User: The target is a bacterial cupin domain-containing protein: MSVFPDIVRRLPEAGLSIDGLTIHISHSDTHEVWFLHSEAPVDYPPHAHSAQWGIVLTGEIEITMQGKRRCFAKGDSYYLPEGVEHSVKMSAGYAEIIFVNEPDFLGRTAAASRAID

The starting antibody Fv is: VH: DVQLQESGPSLVKPSQTLSLTCSVTGDSIDNLPLSWIRKFPGNRLEYMGYVNDDDRTAYNPSLKSRISITRDTSKNQYYLDLNSVTTEDTATYYCANWNTDYWGQGTLVTVSA VL: DIVLTQSPATLSVTPGNSVSLSCRASQSVSISLHWYQQKSHESPRLLIKYAKTLASGIPSRFRGRGRGTRFRLSINSVETEDFGMYFCQQVLFLLLTFGGGTKLEIK

Predicted complex (target, then binder):
Amino acid sequence: MSVFPDIVRRLPEAGLSIDGLTIHISHSDTHEVWFLHSEAPVDYPPHAHSAQWGIVLTGEIEITMQGKRRCFAKGDSYYLPEGVEHSVKMSAGYAEIIFVNEPDFLGRTAAASRAID
Amino acid sequence: DVQLQESGPSLVKPSQTLSLTCSVTGDSIDNLPLSWIRKFPGNRLEYMGYVNDDDRTAYNPSLKSRISITRDTSKNQYYLDLNSVTTEDTATYYCANWNTDYWGQGTLVTVSA
Amino acid sequence: DIVLTQSPATLSVTPGNSVSLSCRASQSVSISLHWYQQKSHESPRLLIKYAKTLASGIPSRFRGRGRGTRFRLSINSVETEDFGMYFCQQVLFLLLTFGGGTKLEIK
């Protein structure tokens, strides 16, 4: 069961192929806000993208960046600069809100790839 | 400097299991997610799957009933097993670290009766 | 699945001239696109990381650009050693995918 309310769950979803991972997306001309929930643990390999600020709602995330591991739990926030390679591990039932400094990222693809309420 | 080297049989009969090893030198594999990639005749590349530092895997859906990727950190090796092969599995097989600078030299595996 | 479409499929060029290769993604991959060169009987060689960052040991005549769904690889003043296959790869979403390639050949 998602921790997000109906107003968030009605937003378009990213069409990701990771079982149990759901991302609802609100986008604008300058950025996207991602509402991420994962039923199962996630282990995502090193990658880089636009700058990202995240705040943890439930569970834990471990972020490895520049050889250093940092762990964040409910109420913690973190910042990932653009282009800095990082990997993440999310606990089962994990949820966070993410601000991504890129306007045409998952939101446009999500609108194109699935039905909208 | 990390170096990757594939090894295993060059000829496998249909219906058998193709088993390959990727040996890593120059660093420990503890923090090195590794991918298997194959190149078919005609130059098409296919990502097969990977294994991470917690032994979790992700497999190409077209292969997921037949593929297993594992590792042995004490030997600094990764393994690919592909079951029930057919002639369509003839390809050059590479190991490479995730999205990375390091590819093995590749090994050609022919599936033929 | 994220499909990468490379164009043209084949590009004939006289050494000394410049070329540009295209890669389009079926959805945004942000900056997470790599470029590889593969010559006959060799492993793929990483040229460009994350759209524009030159990989170690790669000559500065190679240049990458793009973001989102549109990417290009430029080779300024092509040298005879540059002929071969060029592949783009998206490296943001599991499972990673490759483009179909562009063959760069001597005119």

Where do they meet?

Expert: Mainly along target residues D43 to S50, flanked by K89, E85 and the region around F105. H: and L: mark the antibody's heavy and light chains, each numbered sequentially; unprefixed residues are the target's. Every structure and outcome here is computed, with no affinity measurement behind it.

User: What does H:D53→N/H:D54→I/L:S32→G/L:L94→D do? Both aspartates pair with K89, L:S32 hydrogen-bonds to A48's backbone, and L:L94 lies against Y44 and P45.

Expert: It is predicted to diminish binding sharply, so the start remains the current lead. No reliable pose emerges. Removing both K89 partners and placing a charge against nonpolar rings are plausible causes.

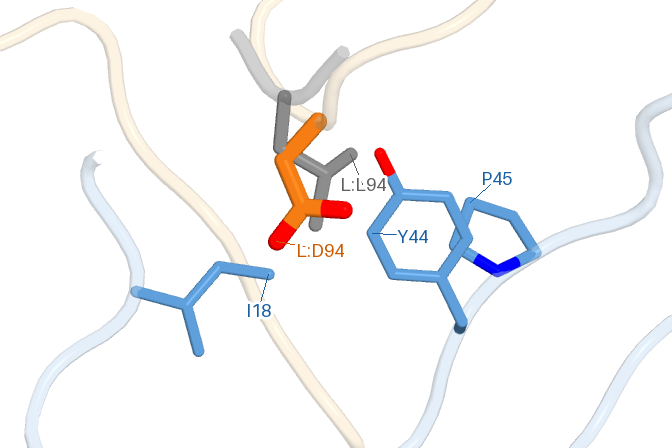
L:L94→D overlaid on the earlier pose near I18, Y44 and P45, with the old side chain gray, the new orange and the target blue. The close-ups each come from a single predicted structure, whose polar contacts are dashed; only those that persist from model to model count as bonds in the text.

User: And H:P33→W/H:D54→E/H:N99→R/L:S32→N? H:P33 grazes P46 and H:N99 grazes E85, while the other two hold K89 and A48.

Expert: This mutant is predicted to boost binding and becomes the current lead. H:W33 spreads over D43, Y44 and P45, H:R99 forms a salt bridge with E85, and H:E54 adds packing to its K89 pairing. L:N32 keeps the A48 bond. More buried surface and charge matching probably help, though no substitution can be credited alone.

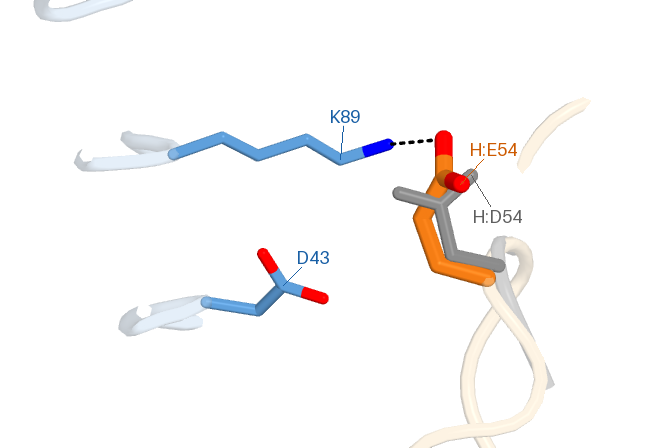
H:D54→E beside D43 and K89.

User: What about L:Q27→E/L:V29→A/L:L92→F/L:L94→S? L:Q27 hydrogen-bonds to T109, and L:V29 brushes F105. L:L92 touches H47, F105 and, through its backbone, Y44; L:L94 covers I18, Y44 and P45.

Expert: Together they are predicted to diminish binding, and are dropped. L:F92 shifts to L106 and T109 without the Y44 bond, while L:E27 and L:S94 make only glancing contact. A looser hold around Y44 may be responsible.

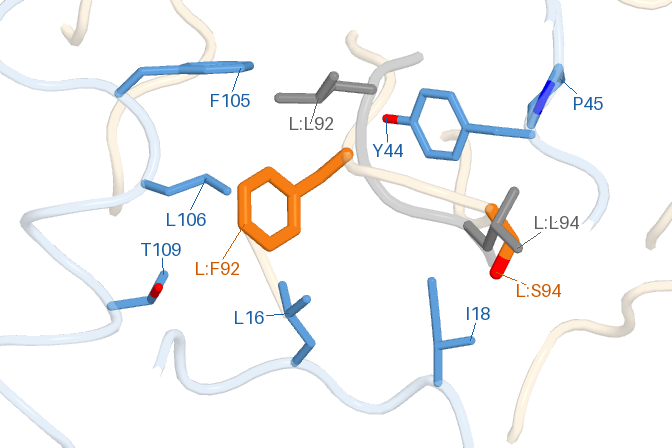
L:L92→F/L:L94→S among L16, I18, Y44, P45, F105, L106 and T109.

User: How does H:Y50→L/H:E54→I/H:R99→K/L:L94→Y fare? H:Y50 skims D43, H:E54 and H:R99 pair with K89 and E85, and L:L94 is as before.

Expert: The current lead stays, as this set is predicted to diminish binding. H:I54 still touches K89 but has no charge, H:K99 hardly reaches E85, and L:Y94 gives up Y44. The lost salt bridges are a likely cost.

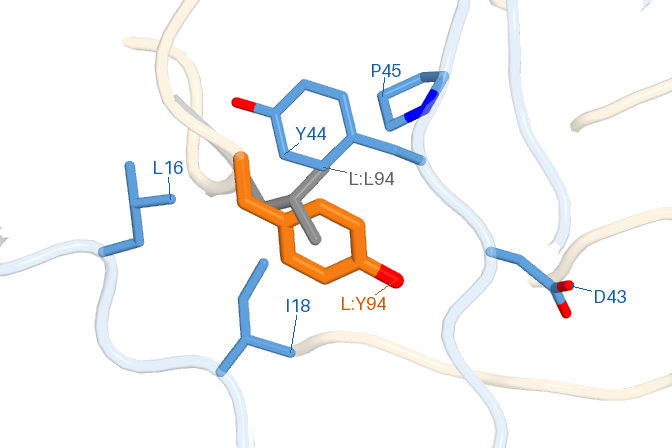
L:L94→Y near I18, Y44 and P45.

User: Consider H:E54→K/L:Y50→W. H:E54 pairs with K89; L:Y50 rests on H47, A48 and E85, hydrogen-bonding to the last.

Expert: The pair is predicted to diminish binding and is not kept. H:K54 sets a positive charge against K89, and L:W50 loses H47 and the E85 bond. Either could outweigh the new contacts H:N31 makes with T64, S87 and K89.

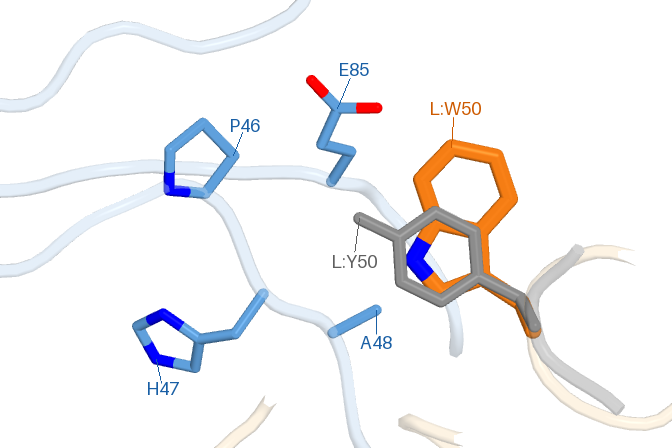
L:Y50→W with P46, H47, A48 and E85.

User: What happens with L:L96→P? That leucine has no lasting target contact.

Expert: Proline is predicted to boost binding, giving a new current lead. It makes no lasting contact either, though L:L92 trades H47 for L16. The contacts don't explain the gain; perhaps proline favors a useful shape of light-chain CDR3.

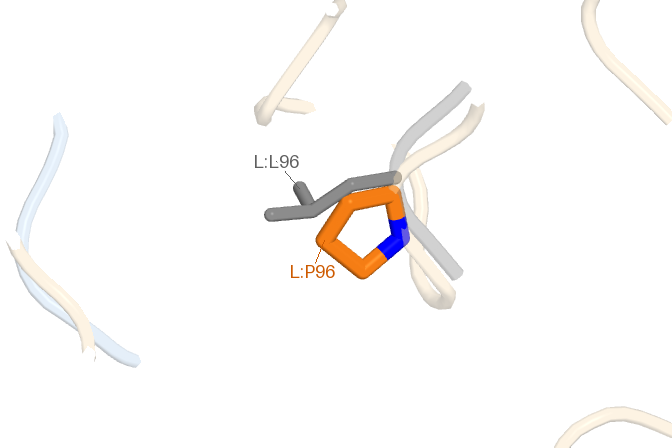
L:L96→P, with no target residue close enough to draw.

User: And H:W33→T/L:S30→Y/L:N32→L/L:L94→F? H:W33 covers D43 to P45, L:S30 bonds to E102 and touches F105, and L:N32 bonds to A48. L:L94 meets L16, I18, Y44 and P45.

Expert: These are predicted to diminish binding greatly and are discarded. The complex cannot be modelled with confidence. Shrinking the tryptophan while replacing small polar groups with bulkier ones may spoil the fit.

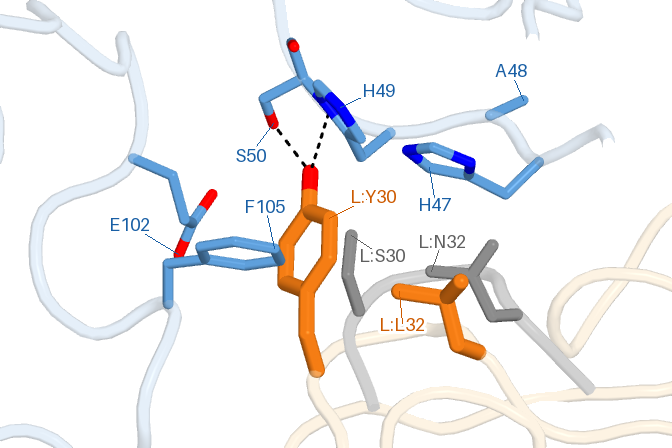
L:S30→Y/L:N32→L near H47, A48, H49, S50, E102 and F105.

User: What of H:D30→E, where the aspartate makes no consistent contact?

Expert: Predicted binding is essentially unchanged, so the current lead stands. Glutamate also stays clear of the target. H:D53 loses a salt bridge to R69, apparently at little cost.

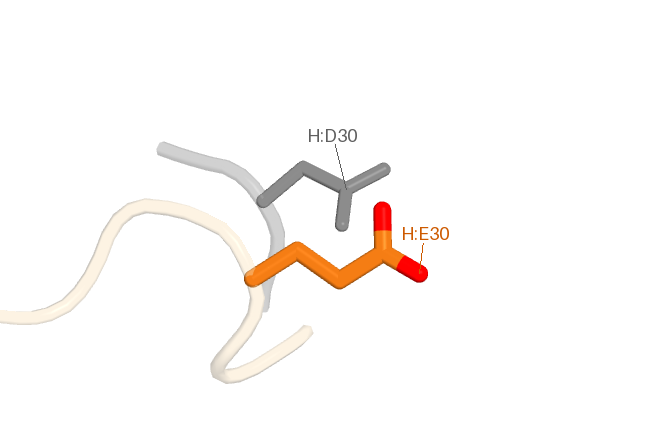
H:D30→E, with no target residue within drawing range.

User: How about H:D53→E/L:N32→W? H:D53 pairs with R69 and K89, and L:N32 bonds to A48's backbone.

Expert: This mutant is predicted to diminish binding severely and is set aside. There is no trustworthy pose to inspect. Tryptophan may be too large beside A48, though the longer acid could also misalign its salt bridges.

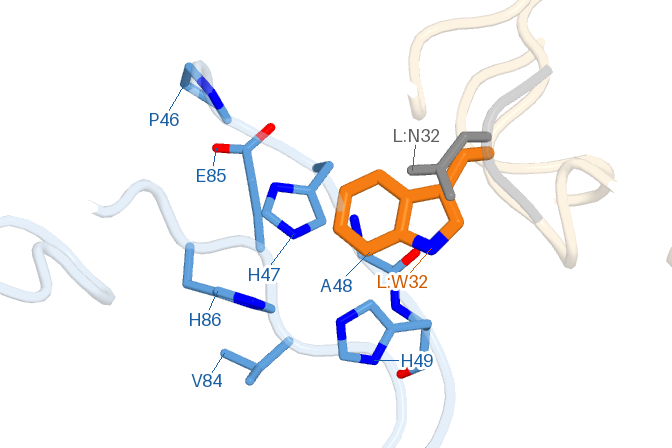
L:N32→W overlaid on the earlier pose near P46, H47, A48, H49 and E85.

User: H:N52 hydrogen-bonds to D43. What does H:N52→R do?

Expert: Despite its complementary charge, arginine is predicted to diminish binding, and asparagine stays. H:R52 scarcely meets D43, H:D53 loses its bridges to R69 and K89, and H:E54 stops packing against K89. The long, positive side chain seems to disturb its acidic neighbors.

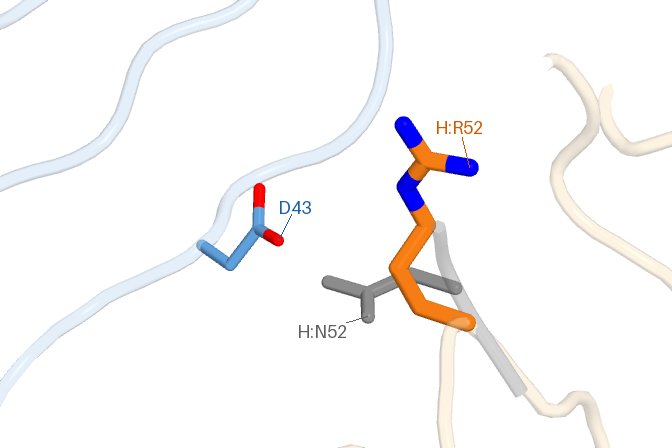
H:N52→R beside D43.

User: What about L:V91→I/L:L92→I? L:V91 has no stable contact; L:L92 touches L16 and F105, with a backbone bond to Y44.

Expert: The two are predicted to boost binding and join the current lead. Both isoleucines reach H47, and L:I92 packs against Y44 while keeping the backbone bond. Snugger packing here plausibly outweighs its lost L16 and F105 contacts and L:L94's release of I18.

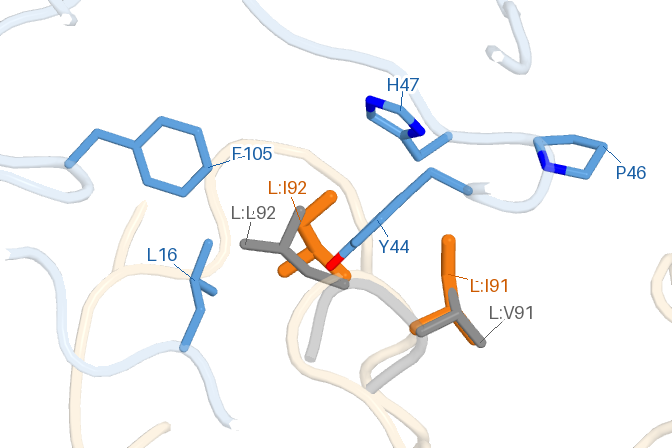
L:L92→I/L:V91→I among L16, Y44, P46, H47 and F105.

User: And H:W98→F/L:V29→I/L:I31→V/L:Y50→M? H:W98 lies on P45 and P46, bonding to P46's backbone. L:V29 brushes F105, L:I31 touches A48, and L:Y50 spans H47, A48 and E85.

Expert: This combination is predicted to diminish binding heavily and goes no further. H:F98 keeps the proline contacts but lacks the NH for the hydrogen bond. L:M50 retains only H47, which L:I91 loses. Since the other two keep their contacts, the missing bonds to P46 and E85 are leading suspects.

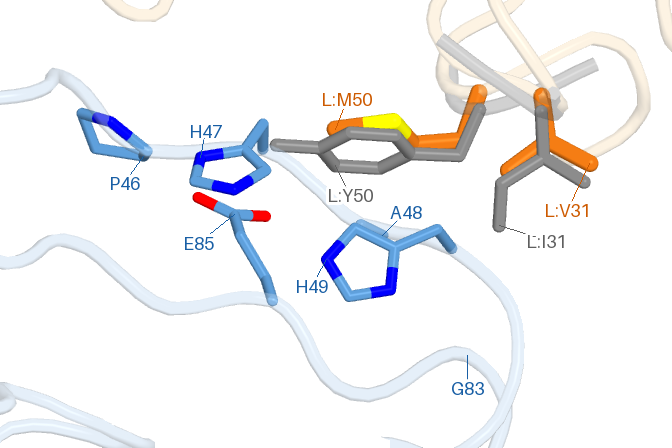
L:Y50→M/L:I31→V near P46, H47, A48, H49 and E85.

User: Does L:A55→V matter? The alanine doesn't engage the target.

Expert: It is predicted to leave binding about where it is, and is not adopted. Valine doesn't engage the target either, which probably explains the tolerance.

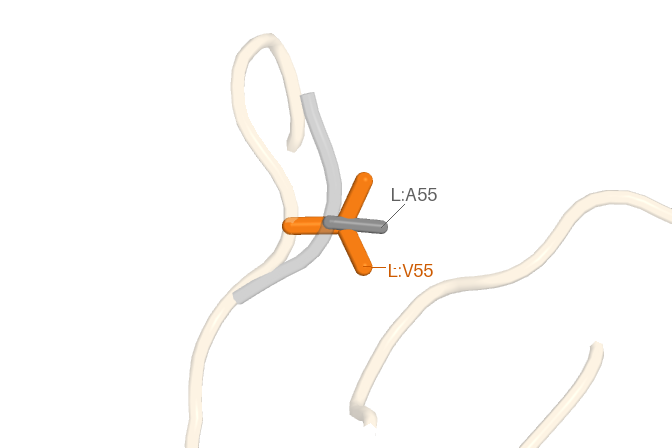
L:A55→V, with no target residue near enough to show.

User: Take H:D53→P/H:R56→K/L:N32→S/L:T53→N. H:D53 pairs with R69 and K89, H:R56 with D43, and L:N32 bonds to A48. L:T53 has no regular contact.

Expert: The set is predicted to diminish binding, so the current lead holds. H:K56 and L:S32 preserve the salt bridge and hydrogen bond, but H:P53 falls out of contact and L:R67 loses its bond to S50. Removing the acid is the likeliest culprit, though it is not isolated.

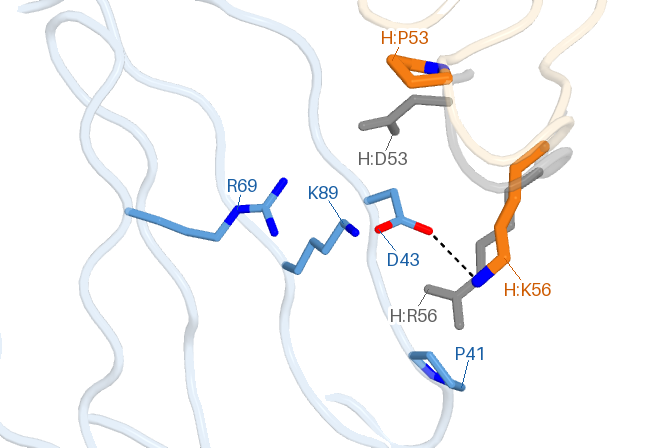
H:R56→K/H:D53→P with P41, D43, R69 and K89.

User: What about H:R56→K/L:I92→L? H:R56 packs and pairs with D43; L:I92 touches Y44 and H47.

Expert: No real change in binding is predicted, and neither is kept. Lysine reproduces the D43 contacts, while leucine returns to L16 and F105 with the Y44 backbone bond intact. This hints that L:V91→I drives the earlier gain, although the lysine clouds the comparison.

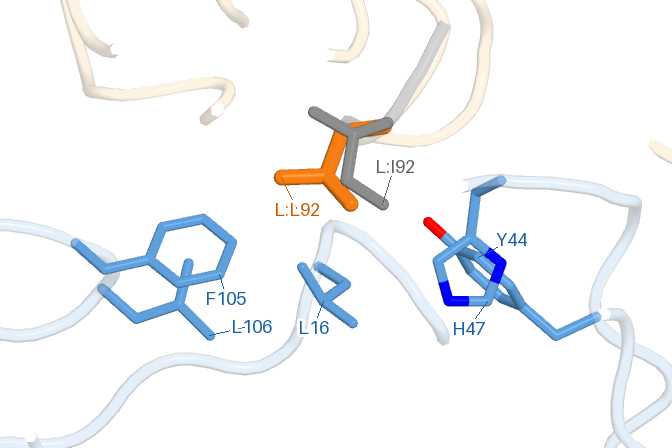
L:I92→L among L16, Y44, H47, F105 and L106.

User: Which design comes out best?

Expert: The one carrying H:P33→W/H:D54→E/H:N99→R/L:S32→N/L:V91→I/L:L92→I/L:L96→P. It is predicted to bind far better than the start, with a confidently modelled interface.

Its sequence is: VH: DVQLQESGPSLVKPSQTLSLTCSVTGDSIDNLWLSWIRKFPGNRLEYMGYVNDEDRTAYNPSLKSRISITRDTSKNQYYLDLNSVTTEDTATYYCANWRTDYWGQGTLVTVSA VL: DIVLTQSPATLSVTPGNSVSLSCRASQSVSINLHWYQQKSHESPRLLIKYAKTLASGIPSRFRGRGRGTRFRLSINSVETEDFGMYFCQQIIFLLPTFGGGTKLEIK

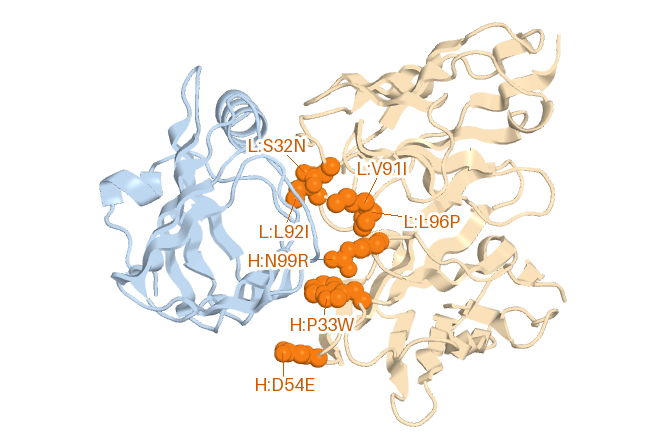
The whole final complex, with the target pale blue, the binder pale orange and side chains that differ from the start as orange spheres.

User: So what does this target want from a binder?

Expert: The predictions favor close packing along D43 to A48, anchored by hydrogen bonds, though most evidence comes from combined substitutions. That means tryptophans at H:33 and H:98 over the proline-rich stretch, tyrosine at L:50 reaching E85, and branched aliphatic residues at L:91, L:92 and L:94. Proline at L:96 appears to help indirectly.

Around this core, they favor matched charges: acids at H:53 and H:54 facing R69 and K89, arginine or lysine at H:56 for D43, and arginine at H:99 for E85. Framework residue L:R67 pairs with E82 and E102, but is never varied.

Small polar side chains suit H:52, L:30 and L:32. The predictions argue against bulk at those positions, removing the acids facing K89, and giving up the hydrogen-bonding groups of H:W98 and L:Y50.